# Fitting a minibinder to a PTS EIIA domain

The target is a PTS EIIA type-4 domain-containing protein from Lentilactobacillus, or possibly one domain of it. The site spans several helices and loops, along with the target's acidic C-terminal tail.

Target sequence: MISIIVGTHGNFGVELVKSAEMIFGKQDQVTSVAMAGSDSLDVVKEKFTTAINQYSNENQVLLLTDLFGGTPFNVCAQIVATDSKRFELVAGVNLGMVLESFTSLNMDVHELADHLVSSGQQAIRKFEMPKDEEDDLI

The starting design, a helical minibinder of 78 residues: DKEIERVAKKILENMKRLAKERRSRLFLWYYKQFKEFIEQGHLALALQIALGFAKVSGDKEAEELHEAFLAALQARNQ

Folding the sequences together gives this model.
């Protein structure tokens, strides 16, 4: 069982989790960490550590952050460095990634992370109507 | 995973049939998106396409199939 922590600047991750739960249903293994504008790097690290300690240390943990290279990301990179078998980190979180993670809590965390990079990218699309000549595909 | 595949096949058949019956390019779009996401294993995106199709088409079978797909995905974590 994987635990998921969505850590972001402000309440973005809180709202991402709420939106994903609106669609998929409540998830006990998912929580968020909100960095306040006044939070030092150490305070953010304490918030992530507290969230991680809510879960069994036998669970792998997927860390999802907003900006690549931002403070939540840098804190999470330090956490991954302590135990790269247990922890994995993906930045650039969007709603599609959070929702997809809810479908796969029993995957290996490193495999799930690679899958979520793909899912996140595939969730970013310009709408394009099929052309009439494609009716033959039906 | 077997249940997910079974329901997904039924969703594809329902979407394809309705796209053809209604001569709807928009319904064809839903079919193509769902098929692609299922083939790539992007189950949450597939779920959203199935829900969108059920709402846009107003089809009762589409609604039931979306609910079954969601239930199958939720059961995956059990």
């Amino acid at each position: 069982m994987i635990s998921i922590i969505v850590g972001t600047h402000g309440n973005f991750g809180v709202e991402l989790v709420k939106s994903a739960e609106m669609i998929f249903g409540k998830q006990d293994q998912v929580t968020s960490v909100a960095m306040a504008g006044s939070d030092s790097l150490d305070v953010v690290k304490e918030k992530f550590t507290t969230a991680i300690n809510q879960y069994s240390n036998e669970n792998q943990v997927l860390l999802l952050t907003d900006l690549f290279g931002g403070t939540p990301f840098n804190v999470c990179a330090q956490i991954v460095a302590t135990d790269s078998k247990r922890f994995e980190l993906v930045a650039g979180v969007n709603l599609g990634m959070v929702l997809e993670s809810f479908t796969s809590l029993n995957m290996d965390v490193h495999e799930l992370a690679d899958h979520l990079v793909s899912s996140g990218q595939q969730a970013i699309r310009k709408f394009e109507m099929p052309k009439d000549e494609e009716d033959d595909l039906i | 995973d077997k249940e997910i595949e079974r329901v997904a096949k039924k969703i594809l058949e329902n979407m394809k049939r309705l796209a053809k019956e209604r001569r709807s390019r928009l319904f064809l779009w839903y079919y193509k998106q769902f098929k692609e996401f299922i083939e790539q294993g992007h189950l949450a995106l597939a779920l959203q396409i199935a829900l969108g199709f059920a709402k846009v088409s107003g089809d009762k079978e589409a609604e039931e199939l979306h609910e079954a797909f969601l239930a199958a995905l939720q059961a995956r974590n059990q």

All structures and outcomes here are computed rather than measured, so real binding may differ. Each candidate makes replacements in the best design so far, called the reference.

## Around the edges of the site

The first candidate combines F37L and L73Q. Binder F37 rests against target R125, and binder L73 against target F24. Computed binding goes down. Neither new residue can be placed reliably, so lost packing at either position is only a possible explanation.

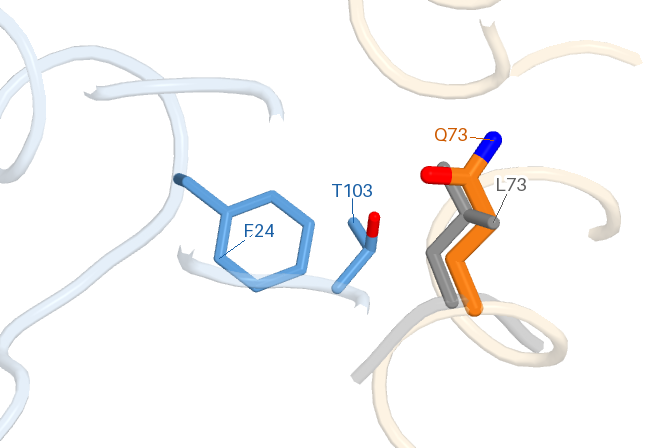
L73Q, with the old side chain in gray, the new one in orange and target F24 and T103 in blue. Only one of the repeated predictions is pictured each time, with dashes for its possible hydrogen bonds; some don't hold up in repeat predictions, and the text doesn't count them.

K16I replaces a lysine that just grazes target L137. Predicted binding is about the same. Isoleucine is equally peripheral, and a new hydrogen bond from binder W29 to the backbone of target E128 brings no evident benefit.

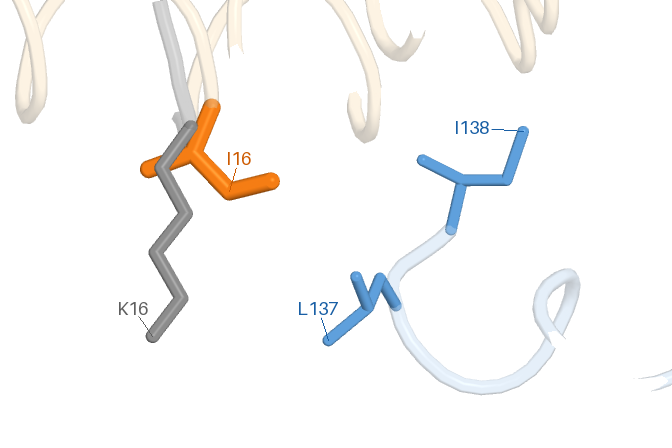
K16I beside target L137 and I138.

Next come L28V and L45M. Binder L28 lies against target P130 and D135, and binder L45 against target Q122 and A123. Computed binding hardly moves. Valine meets target P130 and L137, methionine keeps target A123, and binder R25 loses its salt bridge to target D132. Both replacements remain hydrophobic, which may be why they are tolerated.

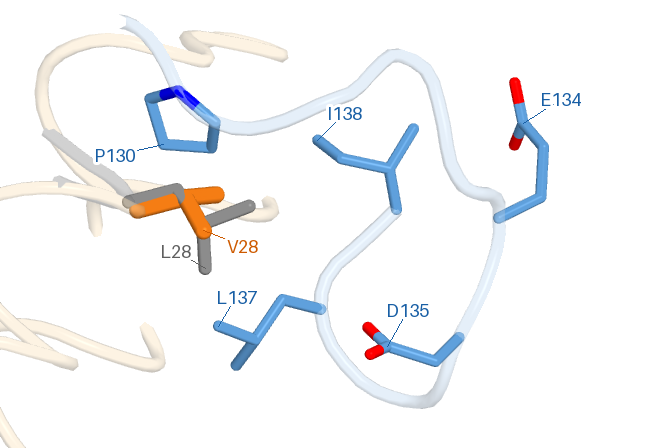
L28V with target P130, E134, D135, L137 and I138.

## Facing the target's helices

F37Y and Q40R change the ring on target R125 and a glutamine that skims target H115, Q122 and R125. The candidate is predicted to bind about as tightly as the reference. Tyrosine hydrogen bonds to target R125 and the Q122 backbone, while arginine packs against and hydrogen bonds to Q122. These bonds may only repay the cost of displacing water.

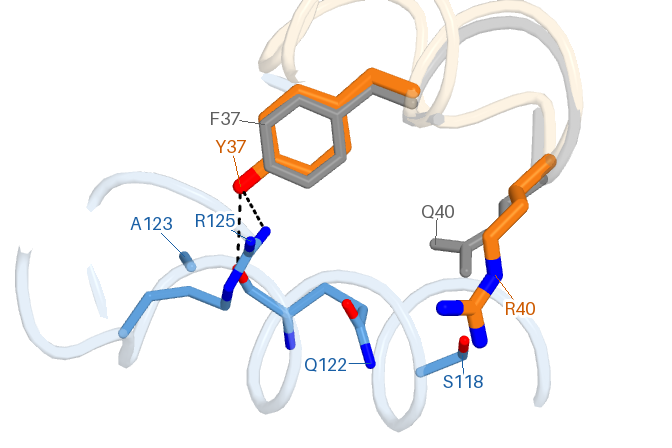
F37Y and Q40R with target S118, Q122, A123 and R125.

K16M and Q48H alter the lysine near target L137 and a glutamine resting on target I23 and L99. Computed binding stays level. Methionine brushes target L137 and I138, and histidine scarcely reaches target I23, suggesting that the glutamine's packing is dispensable.

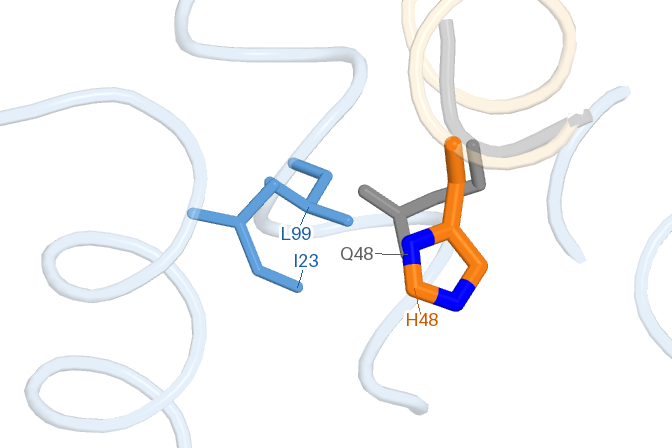
Q48H beside target I23 and L99.

L45R puts arginine in place of the leucine on target Q122 and A123. This candidate is predicted to bind more weakly. The arginine has no dependable modelled position, but a long, charged side chain plausibly fits poorly where leucine packs.

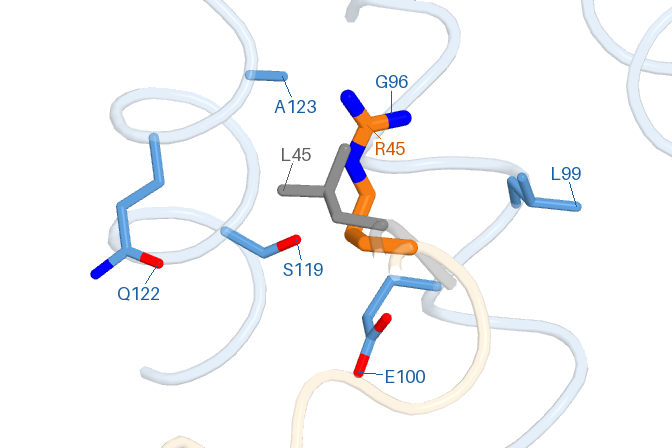
L45R with target G96, L99, E100, S119, Q122 and A123.

Still on the starting design, E36D shortens an acid paired with target R125. Alongside it, A44G trims an alanine that touches target L99 and E100 and hydrogen bonds to E100 through its backbone. Computed binding goes up sharply, and this becomes the reference.

Aspartate keeps the salt bridge and glycine the backbone bond. Binder L45 gains packing on target G96 and S119, plus its own backbone bond to target E100. Meanwhile, binder Q48 loses its packing and binder R76 its bond to target S104. Removing the methyl group may let the start of the binder's third helix settle closer, although neither replacement is tested alone.

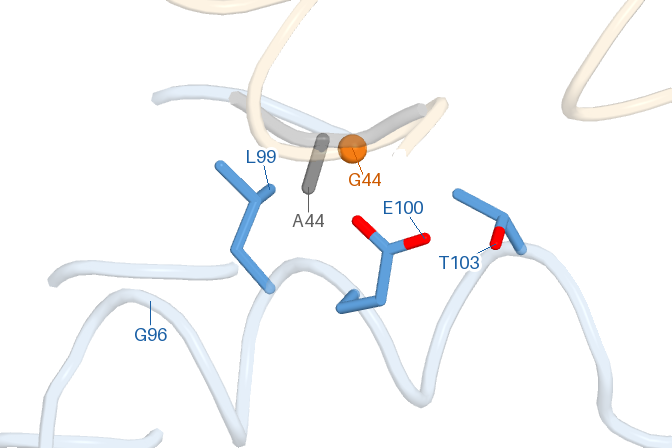
A44G with target G96, L99, E100 and T103.

N77D changes an asparagine that hydrogen bonds to the backbones of target F102 and L105 and leans on L105. Predicted binding weakens. Aspartate instead contacts target T103 and bonds to the S104 backbone, while binder L73 leaves target F24. A likely cause is that aspartate cannot donate hydrogen bonds as the amide does.

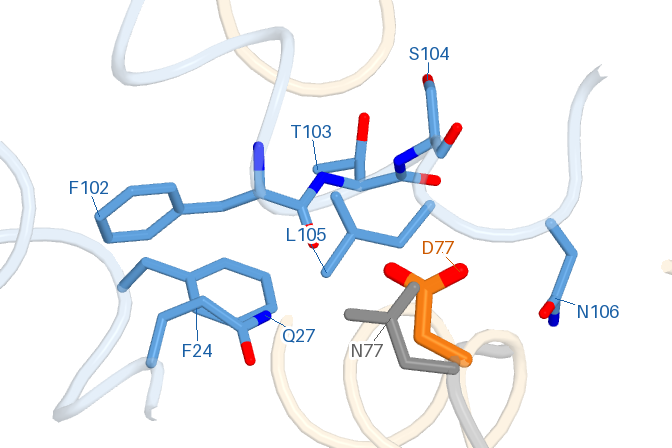
N77D with target F102, T103, S104, L105 and their neighbours.

L45W enlarges the leucine now nestled among target G96, S119, Q122 and A123. Computed binding falls steeply. Tryptophan keeps the backbone bond to target E100 but packs only against G96 and A123, and binder H42 loses its bond to target S119. The ring is probably too bulky.

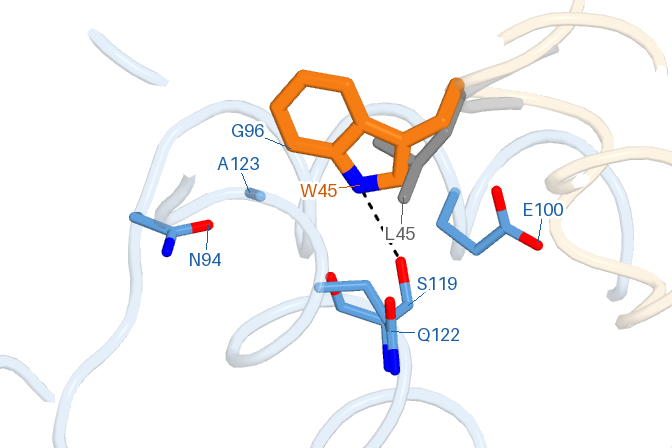
L45W with target N94, G96, E100, S119, Q122 and A123.

L47W comes paired with R76S. Binder L47 sits on target I23, while binder R76 bonds to the backbone of target T103 and, through its own backbone, to target N106. The pair is predicted to bind much more weakly. Tryptophan reaches target I23 and F24, but serine only grazes N106, and binder L45 and N77 lose packing on target Q122 and L105, respectively. Added bulk, lost hydrogen bonds or both could be responsible.

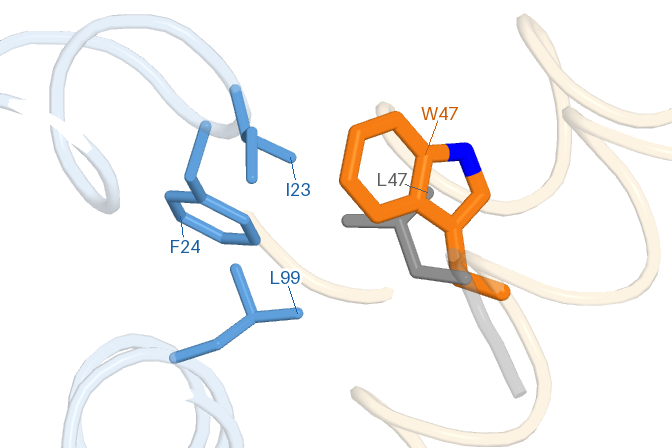
L47W beside target I23, F24 and L99.

L28W and L45E replace the leucine on target P130, D135 and L137 and the one among target G96, S119, Q122 and A123. Computed binding drops a long way. Tryptophan trades the old contacts for target I138. Glutamate keeps only target A123 and lies close to target E100, making charge repulsion a likely contributor, though the effects cannot be separated.

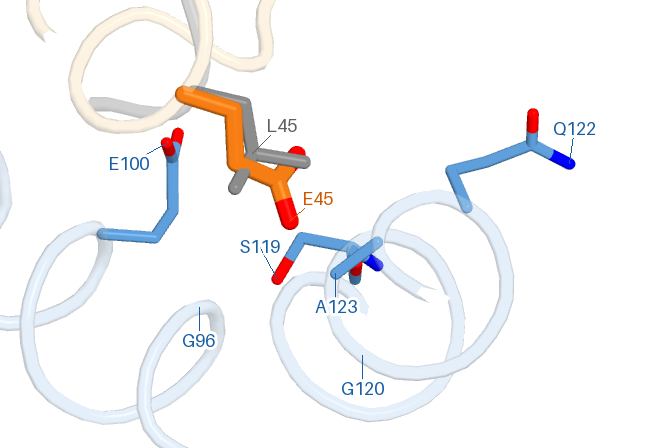
L45E with target G96, E100, S119, G120, Q122 and A123.

H42L replaces a loop histidine that lies against target H115, S118, S119 and Q122 and hydrogen bonds to the serines. The prediction is weaker binding. Leucine retains packing on target S119 and Q122, while binder L45 loses its hold on target G96, E100 and S119. The histidine's polar ring may help seat this whole segment.

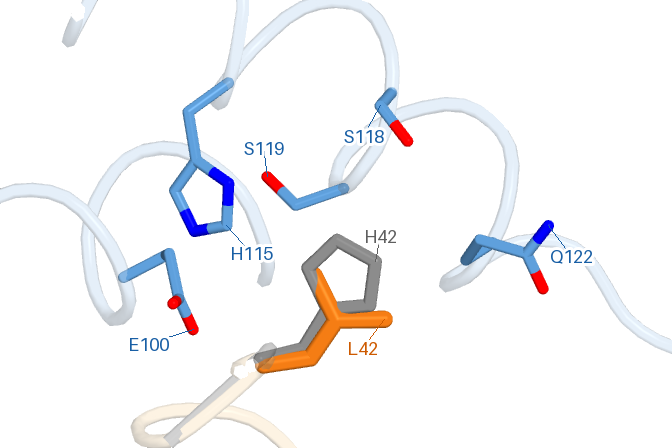
H42L with target E100, H115, S118, S119 and Q122.

L47N swaps the leucine on target I23 for a polar residue of similar size. Computed binding goes down sharply. Asparagine hardly reaches I23, and binder L45 slips off target G96. This patch appears to need a nonpolar partner.

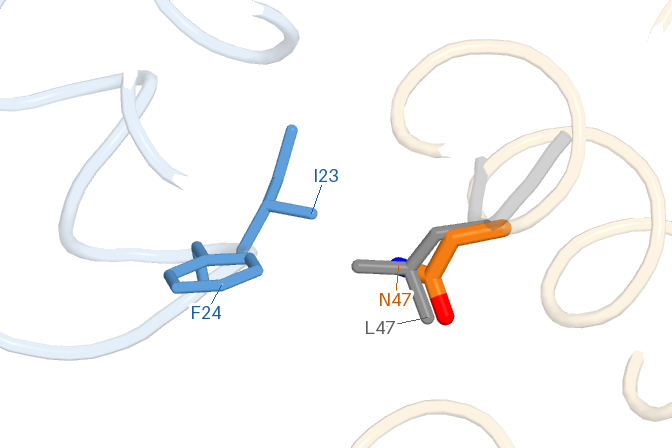
L47N beside target I23 and F24.

## The acidic tail and the hydrophobic patch

F27A removes a ring with no lasting target contact, and K32L replaces a lysine that forms a salt bridge with target E134. The candidate is predicted to bind more tightly, so both replacements join the reference. Leucine packs against target P130, which may be worth more than an exposed ion pair. Contacts do not show whether F27A contributes.

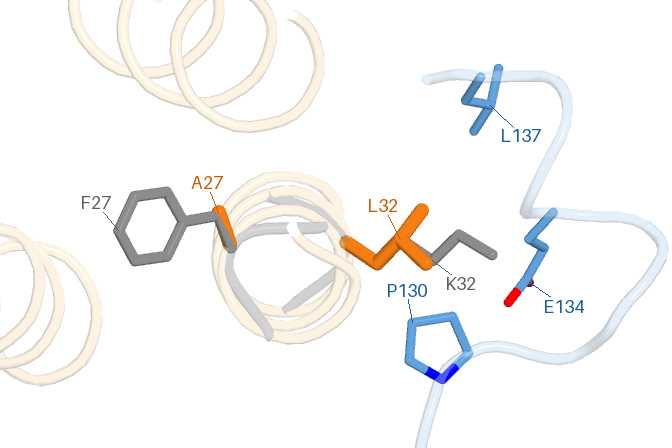
K32L and F27A with target P130, E134 and L137.

Q48G removes a side chain that now only brushes target I23 and L99. Computed binding goes up, and the glycine is carried forward. It makes only slight contact with target L99, and binder Q40 loses its packing and hydrogen bond with target Q122. These contacts do not explain the gain, though relief of crowding is possible.

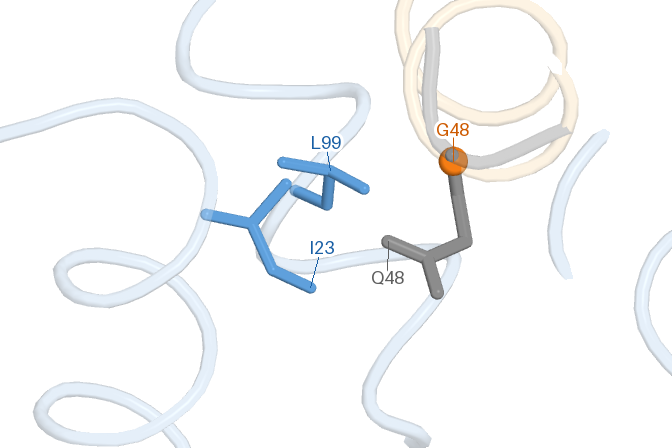
Q48G beside target I23 and L99.

R25Y is combined with L70D. Binder R25 touches target M129, bonds to the P130 backbone and forms salt bridges with D132 and D135, while binder L70 covers target F24. This candidate is predicted to bind more weakly. Tyrosine lies against target M129, D135 and I138 and hydrogen bonds to D135, but the salt bridges are gone. Aspartate merely skims target I23 and F24. Either losing the positive charge or placing an acid by this hydrophobic patch could explain the decline.

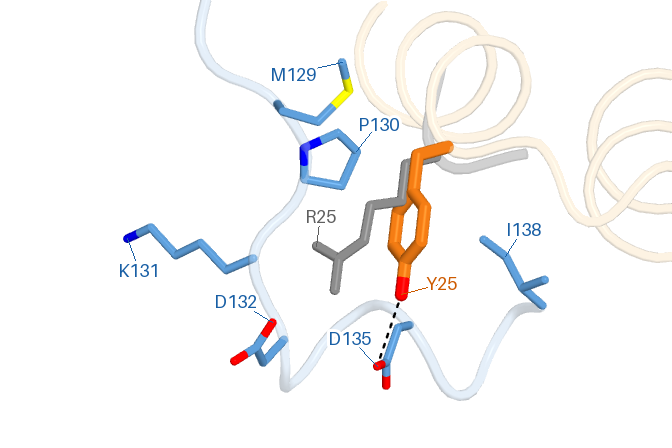
R25Y with target M129, P130, K131, D132, D135 and I138.

## The whole interface

The best design carries F27A, K32L, E36D, A44G and Q48G. It is predicted to bind much more tightly than the start, with a confidently modelled interface.

Its sequence: DKEIERVAKKILENMKRLAKERRSRLALWYYLQFKDFIEQGHLGLALGIALGFAKVSGDKEAEELHEAFLAALQARNQ

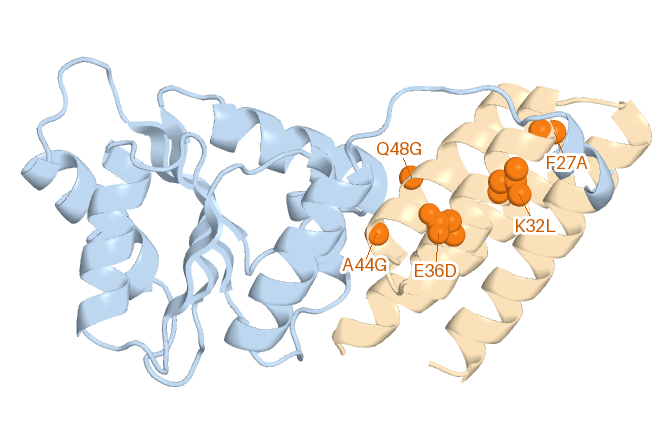
The final complex, with the target in pale blue, the binder in pale orange and side chains that differ from the start as orange spheres.

The predictions favor a close fit around binder positions 42 to 45: histidine at 42 bonding to target S118 and S119, backbone hydrogen bonds to target E100, and a medium-sized hydrophobic residue at 45. Leucine suits 45, and methionine is tolerated in the starting design. Glycine is favored at binder position 48, and at 44 when accompanied by aspartate at 36, which pairs with target R125.

Around this center, the favored design covers target I23 and F24 with binder leucines 47, 51, 70 and 73, and offers binder R76 and N77 to the target backbone. Along the tail, binder L26, L28, W29 and L32 provide a nonpolar surface for target F127 and P130, while binder R25 meets the acids.

The predictions argue against leucine at binder position 42, charge or great bulk at 45, a small polar residue at 47 and an acid at 77. Less certainly, because the evidence comes from paired replacements, they also discourage polar residues at 70 and 73 and giving up the arginines at 25 and 76.